Substitutions in a nanobody designed against a Saccharopolyspora nuclear transport factor 2 family protein

A loop glutamate, with an acidic neighbor on either side, stands out in the site considered here on a nuclear transport factor 2 family protein from an unclassified Saccharopolyspora. The rest of the site mixes hydrophobic and polar residues, mostly on strands. All structures and effects below come from a prediction model rather than measurement, and real binding may differ.

Target sequence: MTDSAQQQIQDVLNAYARACDTRDFDKLAQLVTDDVEIEREDGVHRGKEAFLRVYHQLLGDPEVWSKHLIVNVDVRVDGDSAEVASYFQAPMDKDGQGTIVFGEYADRFRRIDGRWWLSRKGIRIQRIFRADVLR

Starting nanobody: DVQLVESGGGVVQPGGSLRLSCVASGYTILDAVHGWYRQAPGKEREKVAHINFIGTTNYADSAKGRFTISRDESKNTVYLQMNSLRPEDTAAYYCRANDYITRKPYWGQGTLVTVSS

Predicted starting complex, target first:
């Protein structure tokens, strides 16, 4: 149970990160529950429509290059739910304006019909660094 | 302490332009997402535009093509350029900052925009 759950959850996190970087909003919708929540600096956004609107607003600029990297994943399963803590970083570049975001995710997952889904994404940004973009 | 001070409101004829300014103090403007909101009499406050730390902008449908949010980091200032103004743009306009790290929201006191002939 724990190994399979941990592997499935890590696969969802990897798919999430790739979907963000490729602006694949259809894929993002396929990873989350209908009642998914996202907590950002401006509060909690509830429901799949609101969740996707946040990502359209954040990621809808095709001139922004990014790589979302999720590491140090700690999975705590309790039946059909899981609390998942991780570190993330996201280097970004727009027109040579480079930044590197560091923070933590405090996520919740639910198992529905044998599959794990992201039900809450908690985002806590802790540092934003400037970076010179050399290439 | 964080402070946001709006300016640039006034009375303008339909079709005219105004530039709103929001001078921030107590933090660097890249530490927050910045937005412009407006509230017409008897209506709820609504977002008009926002700009994030990497410069990505978003606009309400009512503002697209007419309004431009921008910033000048050297002046710690966020702007809203409003063109082709209409009577329905009449409102109090508020600057908002939401700090990425502390998550605290900050609001300015507002600046009044009146569009009338």
């Amino acid at each position: 149970m724990t190994d399979s759950a941990q592997q499935q959850i890590q696969d969802v996190l990897n798919a999430y990160a790739r979907a963000c970087d490729t602006r694949d909003f259809d894929k993002l919708a396929q990873l989350v529950t209908d009642d998914v929540e996202i907590e950002r600096e401006d509060g909690v956004h509830r429901g799949k429509e609101a969740f996707l609107r946040v990502y359209h607003q954040l990621l809808g600029d095709p001139e922004v290059w990014s790589k979302h990297l999720i590491v140090n994943v700690d999975v705590r399963v309790d039946g059909d739910s899981a609390e998942v803590a991780s570190y993330f970083q996201a280097p970004m570049d727009k027109d040579g304006q480079g930044t590197i975001v560091f923070g933590e995710y405090a996520d919740r997952f639910r198992r529905i019909d044998g599959r794990w889904w992201l039900s809450r994404k908690g985002i806590r940004i802790q540092r934003i660094f400037r970076a010179d973009v050399l290439r | 302490d964080v402070q946001l001070v709006e300016s640039g409101g006034g009375v303008v004829q339909p079709g005219g332009s105004l530039r709103l300014s929001c001078v921030a103090s107590g933090y660097t403007i890249l530490d927050a997402v910045h937005g412009w909101y407006r509230q017409a009499p008897g209506k709820e406050r609504e977002k008009v535009a926002h700009i994030n730390f990497i410069g990505t902008t978003n606009y309400a449908d009512s503002a697209k093509g007419r309004f431009t949010i921008s910033r000048d980091e050297s002046k710690n200032t966020v702007y809203l350029q409003m063109n082709s103004l209409r009577p329905e743009d009449t409102a109090a306009y508020y600057c908002r900052a939401n700090d990425y790290i502390t998550r605290k929201p900050y609001w300015g006191q507002g600046t009044l925009v009146t569009v009338s002939s």

Residues are numbered sequentially along each chain, not by an antibody scheme. The glutamate is target E41, which the nanobody meets through CDR1 and CDR3. Each variant is built on and compared with the parent sequence, the best design up to that point.

R103L, in CDR3, ranks far lower and is discarded. The arginine forms a salt bridge with target E39, hydrogen bonds to the backbone of I123 and lies against E41 and R124. Leucine offers neither charge nor a side-chain hydrogen bond donor, which probably explains why the model finds no reliable binding mode.

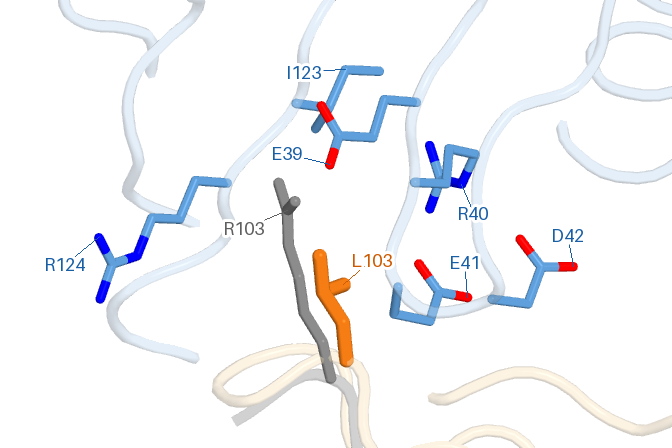
R103L, laid onto the parent's pose near target E39, E41, I123 and R124, with the old side chain gray, the new one orange and target residues blue. Throughout, dashed lines are the polar contacts of just the one model drawn; the text follows the consensus of the predictions, so the two can differ.

With F53V, in CDR2, the modelled interface deteriorates sharply, and the parent is retained. The phenylalanine covers a largely nonpolar strand patch formed by target M92, T99, V101 and I128. Valine is presumably too small to span it, and the variant cannot be placed with confidence.

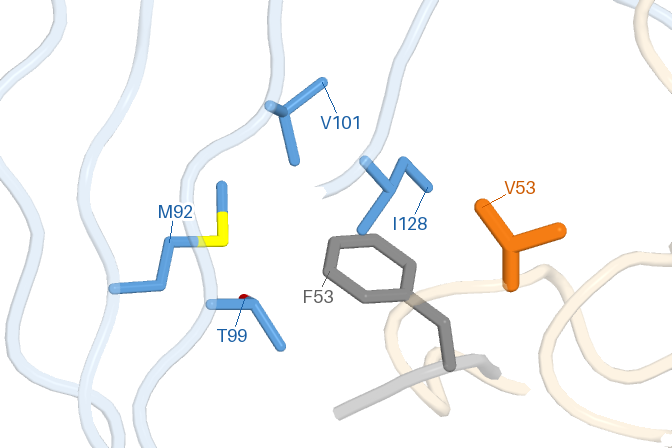
F53V with target M92, T99, V101 and I128.

D31L, in CDR1, gives higher predicted affinity and becomes the parent sequence. The aspartate has no consistent partner, whereas leucine rests on target I128. Binder F53 gives up its own contact with I128, and binder I101 gains one with target I125. A nonpolar side chain plausibly suits this hydrophobic neighborhood better than a carboxylate.

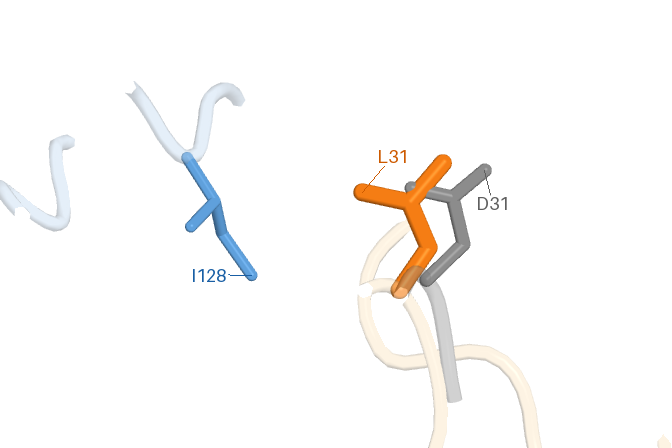
D31L beside target I128.

N98I, in CDR3, leaves the ranking essentially unchanged and is not adopted. Isoleucine lies against target E41 and D42 as asparagine does, suggesting that the amide is dispensable. Elsewhere, binder T56 loses its hydrogen bond to target D61 at no evident net cost.

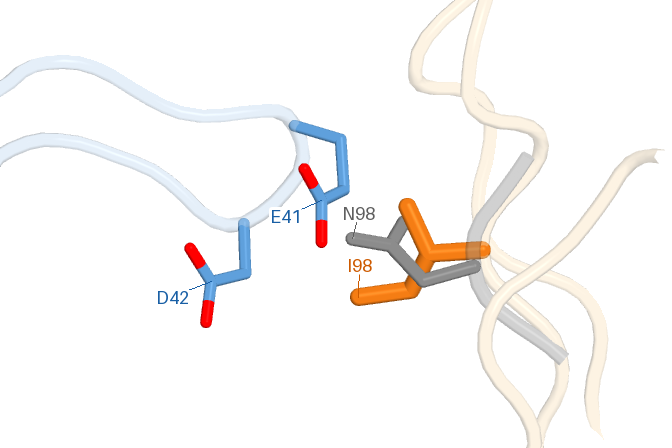
N98I with target E41 and D42.

The CDR1 substitution V33I ranks about level with the parent, which stays in place. Valine only grazes target E41 in this parent, and the longer isoleucine makes fuller contact. An extra methyl group against a charged residue seems to add little.

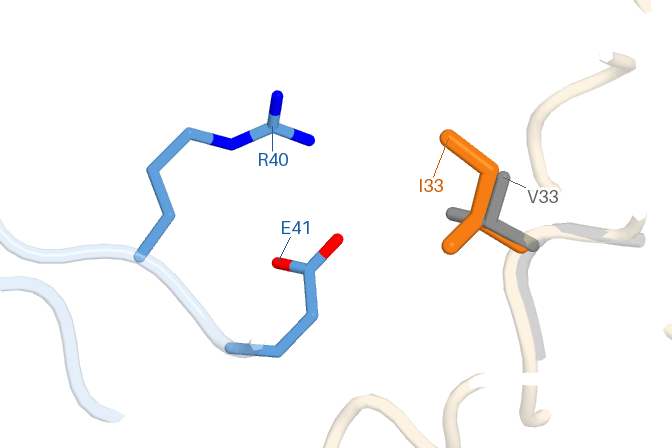
V33I near target R40 and E41.

With T56V, in CDR2, the modelled interface improves, and the substitution is carried forward. Threonine hydrogen bonds to target D61, while the similarly shaped valine lies against both D61 and K94. Binder I54 trades contact with target K94 for V64, and the backbone of binder G55 loses its hydrogen bond to K94. The new nonpolar packing may outweigh polar bonds for which water would compete.

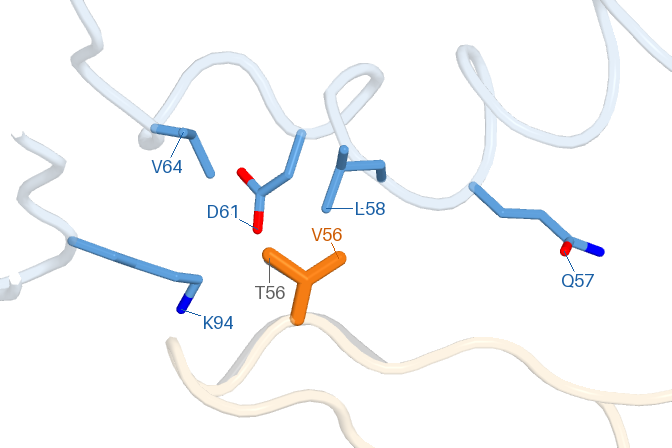
T56V among target Q57, L58, D61, V64 and K94.

L30I+N98I+D99N+P105G, spanning CDR1 and CDR3, ranks higher and becomes the parent sequence. Binder I30 keeps the leucine's contact with target R130, and I98 reaches D42 as well as E41. Binder position 99 still only brushes E41, position 105 has no regular partner, and R103 loses a hydrogen bond to the backbone of target R40. Removing a negative charge near the acidic loop could help, but no single substitution can be credited, and N98I alone was neutral in an earlier parent.

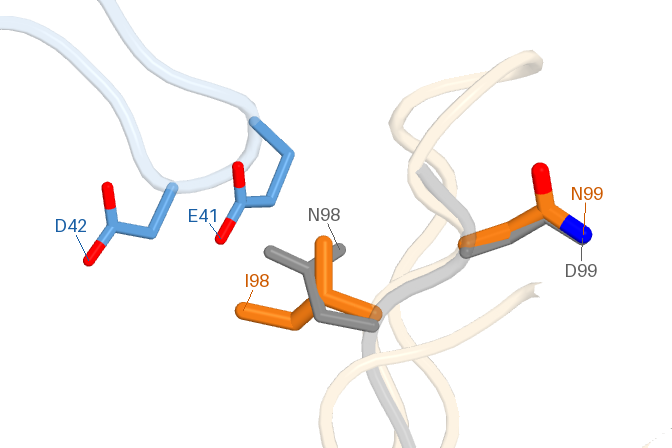
N98I and D99N beside target E41 and D42.

Predicted affinity is about the same with I101V, in CDR3, so isoleucine stays. Both side chains contact target I125 and Q126, and the smaller one apparently covers this stretch of strand adequately.

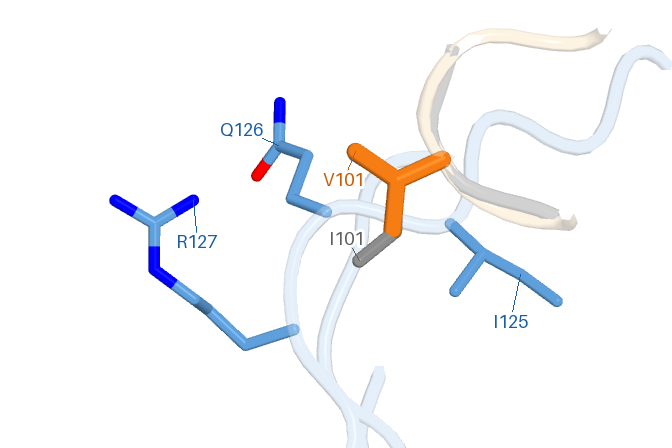
I101V with target I125, Q126 and R127.

Y100F, also in CDR3, ranks far lower and is set aside. Phenylalanine keeps the tyrosine's contacts with target E41, I125 and I128, although binder R103 no longer packs against E39. The hydroxyl may matter beside the charged loop, but no hydrogen bond is identified for it, and the contacts do not explain so large a drop.

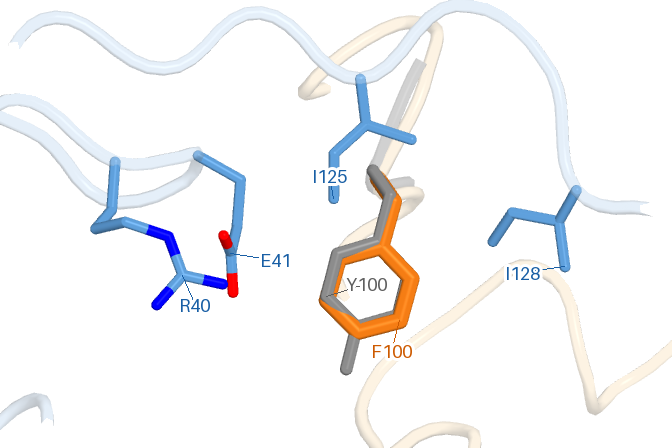
Y100F among target R40, E41, I125 and I128.

I30Y+L31A+I54V+N99M, spread over all three CDRs, has lower predicted affinity and is dropped. Binder Y30 still meets target R130, and M99 remains marginal to E41. Alanine at 31 loses target I128, while valine at 54 keeps M92 but exchanges V64 for K94. Thinner hydrophobic coverage is a plausible cause, though the individual effects cannot be separated.

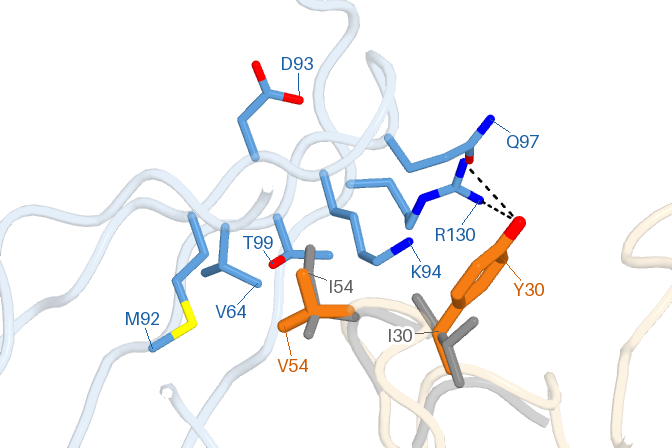
I54V and I30Y with target residues including V64, M92, K94 and R130.

L31I, in CDR1, makes no appreciable difference to the ranking, and leucine is retained. Isoleucine makes only glancing contact with target I128. The earlier gain at this position may therefore owe as much to replacing aspartate with a nonpolar residue as to a close fit.

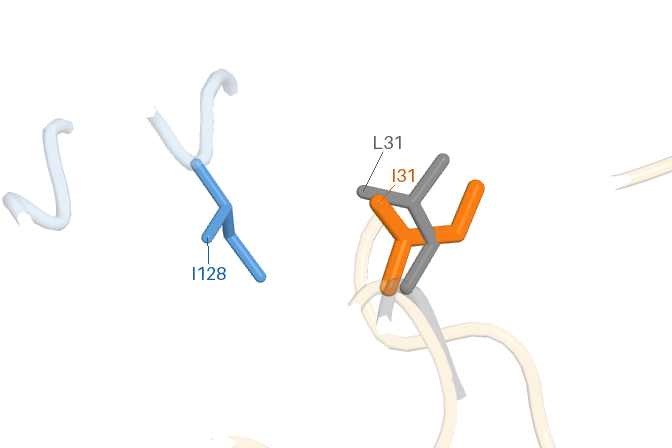
L31I beside target I128.

The modelled interface deteriorates with I98Y, in CDR3, which is not kept. Tyrosine contacts target E41 but loses D42. Binder F53, V56 and Y100 also lose target T99, K94 and E41, respectively, while binder I101 gains R127. These scattered changes suggest that the ring displaces the nanobody where the smaller asparagine and isoleucine both fit.

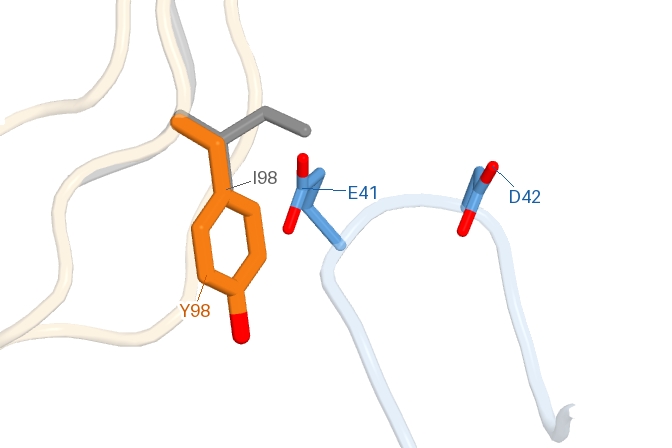
I98Y with target E41 and D42.

I54K+N58E+N99K+R103K, in CDR2 and CDR3, ranks far below the parent and is rejected. No dependable pose emerges. In the parent, binder I54 sits on target V64 and M92, N58 hydrogen bonds to the backbone of Q57, N99 skims E41, and R103 pairs with E39 and the I123 backbone. A charge on the hydrophobic patch could be costly, as could losing arginine's multiple hydrogen bond donors, but the cause is not isolated.

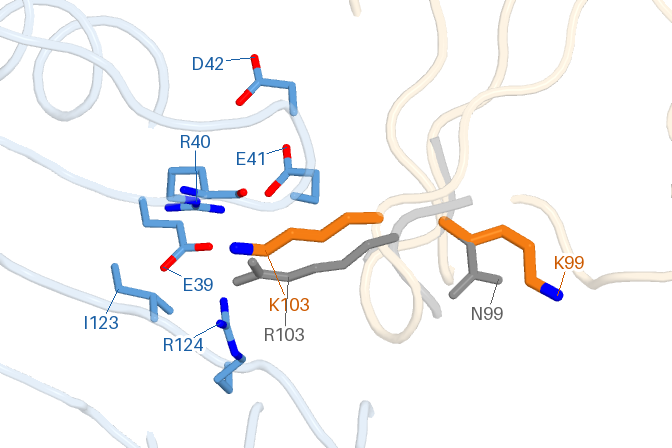
R103K and N99K, laid onto the parent's pose near target E39, E41, D42, I123 and R124.

For F53N, in CDR2, predicted affinity is much lower, and phenylalanine stays. Asparagine abandons target M92, T99 and V101 and scarcely reaches I128, while binder V56 loses target K94. Together with F53V, this suggests that the patch needs a large nonpolar side chain.

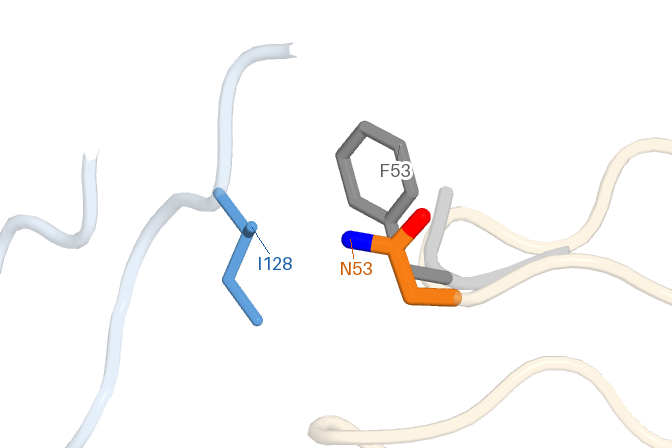
F53N near target I128, with the old binder laid onto the new pose.

Y100I, in CDR3, ranks lower and is not carried forward. Isoleucine keeps target E41 and I128 but loses I125, and binder F53 loses target T99. The penalty is smaller than for phenylalanine, so the missing ring is an incomplete explanation. Both replacements lack the hydroxyl, which is consistent with a role for it.

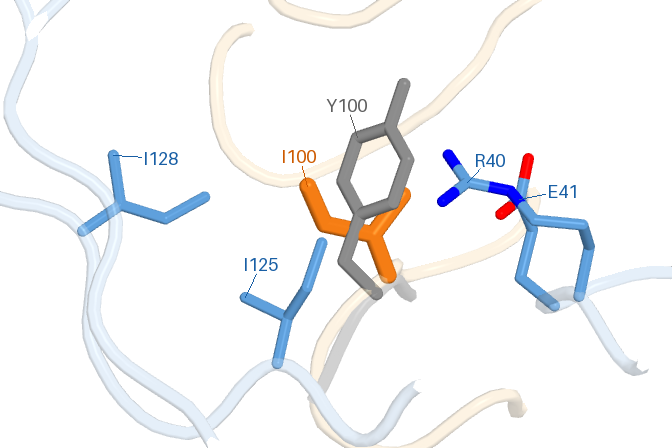
Y100I among target R40, E41, I125 and I128.

With I54Y, in CDR2, the modelled interface deteriorates markedly, and the parent stands. Tyrosine preserves the contacts with target V64 and M92 and adds a hydrogen bond to the backbone of L58. Its bulk may be hard to accommodate, but the contacts themselves do not account for the decline.

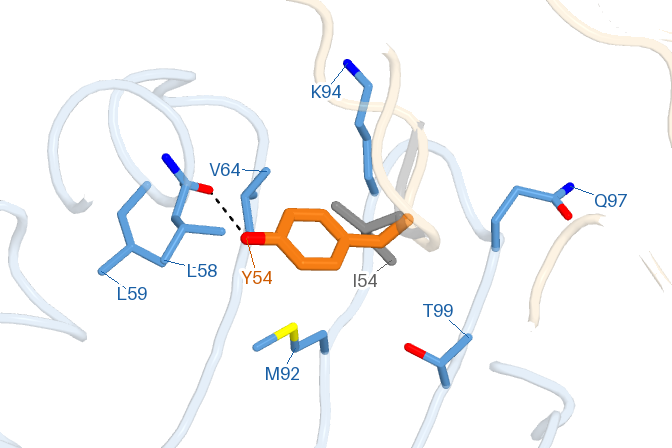
I54Y with target residues including L58, V64, M92 and K94.

The best design overall carries L30I+D31L+T56V+N98I+D99N+P105G. It ranks far higher than the starting nanobody, and its interface is predicted with confidence.

Final nanobody: DVQLVESGGGVVQPGGSLRLSCVASGYTIILAVHGWYRQAPGKEREKVAHINFIGVTNYADSAKGRFTISRDESKNTVYLQMNSLRPEDTAAYYCRAINYITRKGYWGQGTLVTVSS

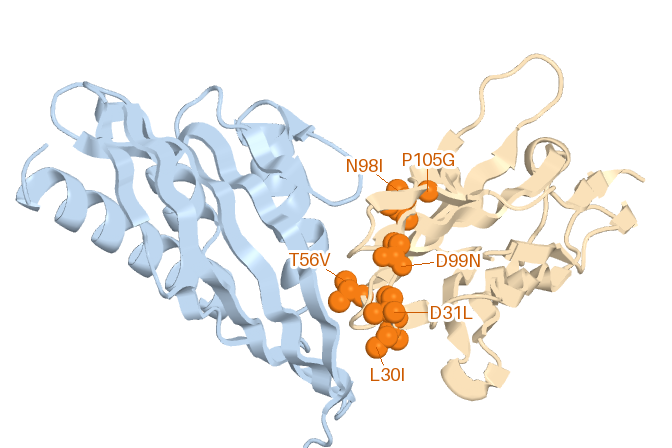
The final complex, with the target pale blue, the binder pale orange and side chains that differ from the start as orange spheres.

Against this target, the predictions favor three binder residues above all: a large aromatic F53 over target M92, T99 and V101; Y100, with its hydroxyl, between E41, I125 and I128; and R103, paired with E39 and the I123 backbone. Around them, the model prefers aliphatic side chains: leucine or isoleucine at 31 near target I128, isoleucine at 54 on V64 and M92, and valine at 56 against D61 and K94. Binder positions 33 and 101 accept either valine or isoleucine, and 98 accepts asparagine or isoleucine. The bond from binder N58 to the target Q57 backbone and the salt bridge from framework E73 to target R130 persist, although neither is tested alone. The predictions argue against shrinking F53, replacing Y100, removing the charge at 103, leaving aspartate at 31, or putting tyrosine at 54 or 98.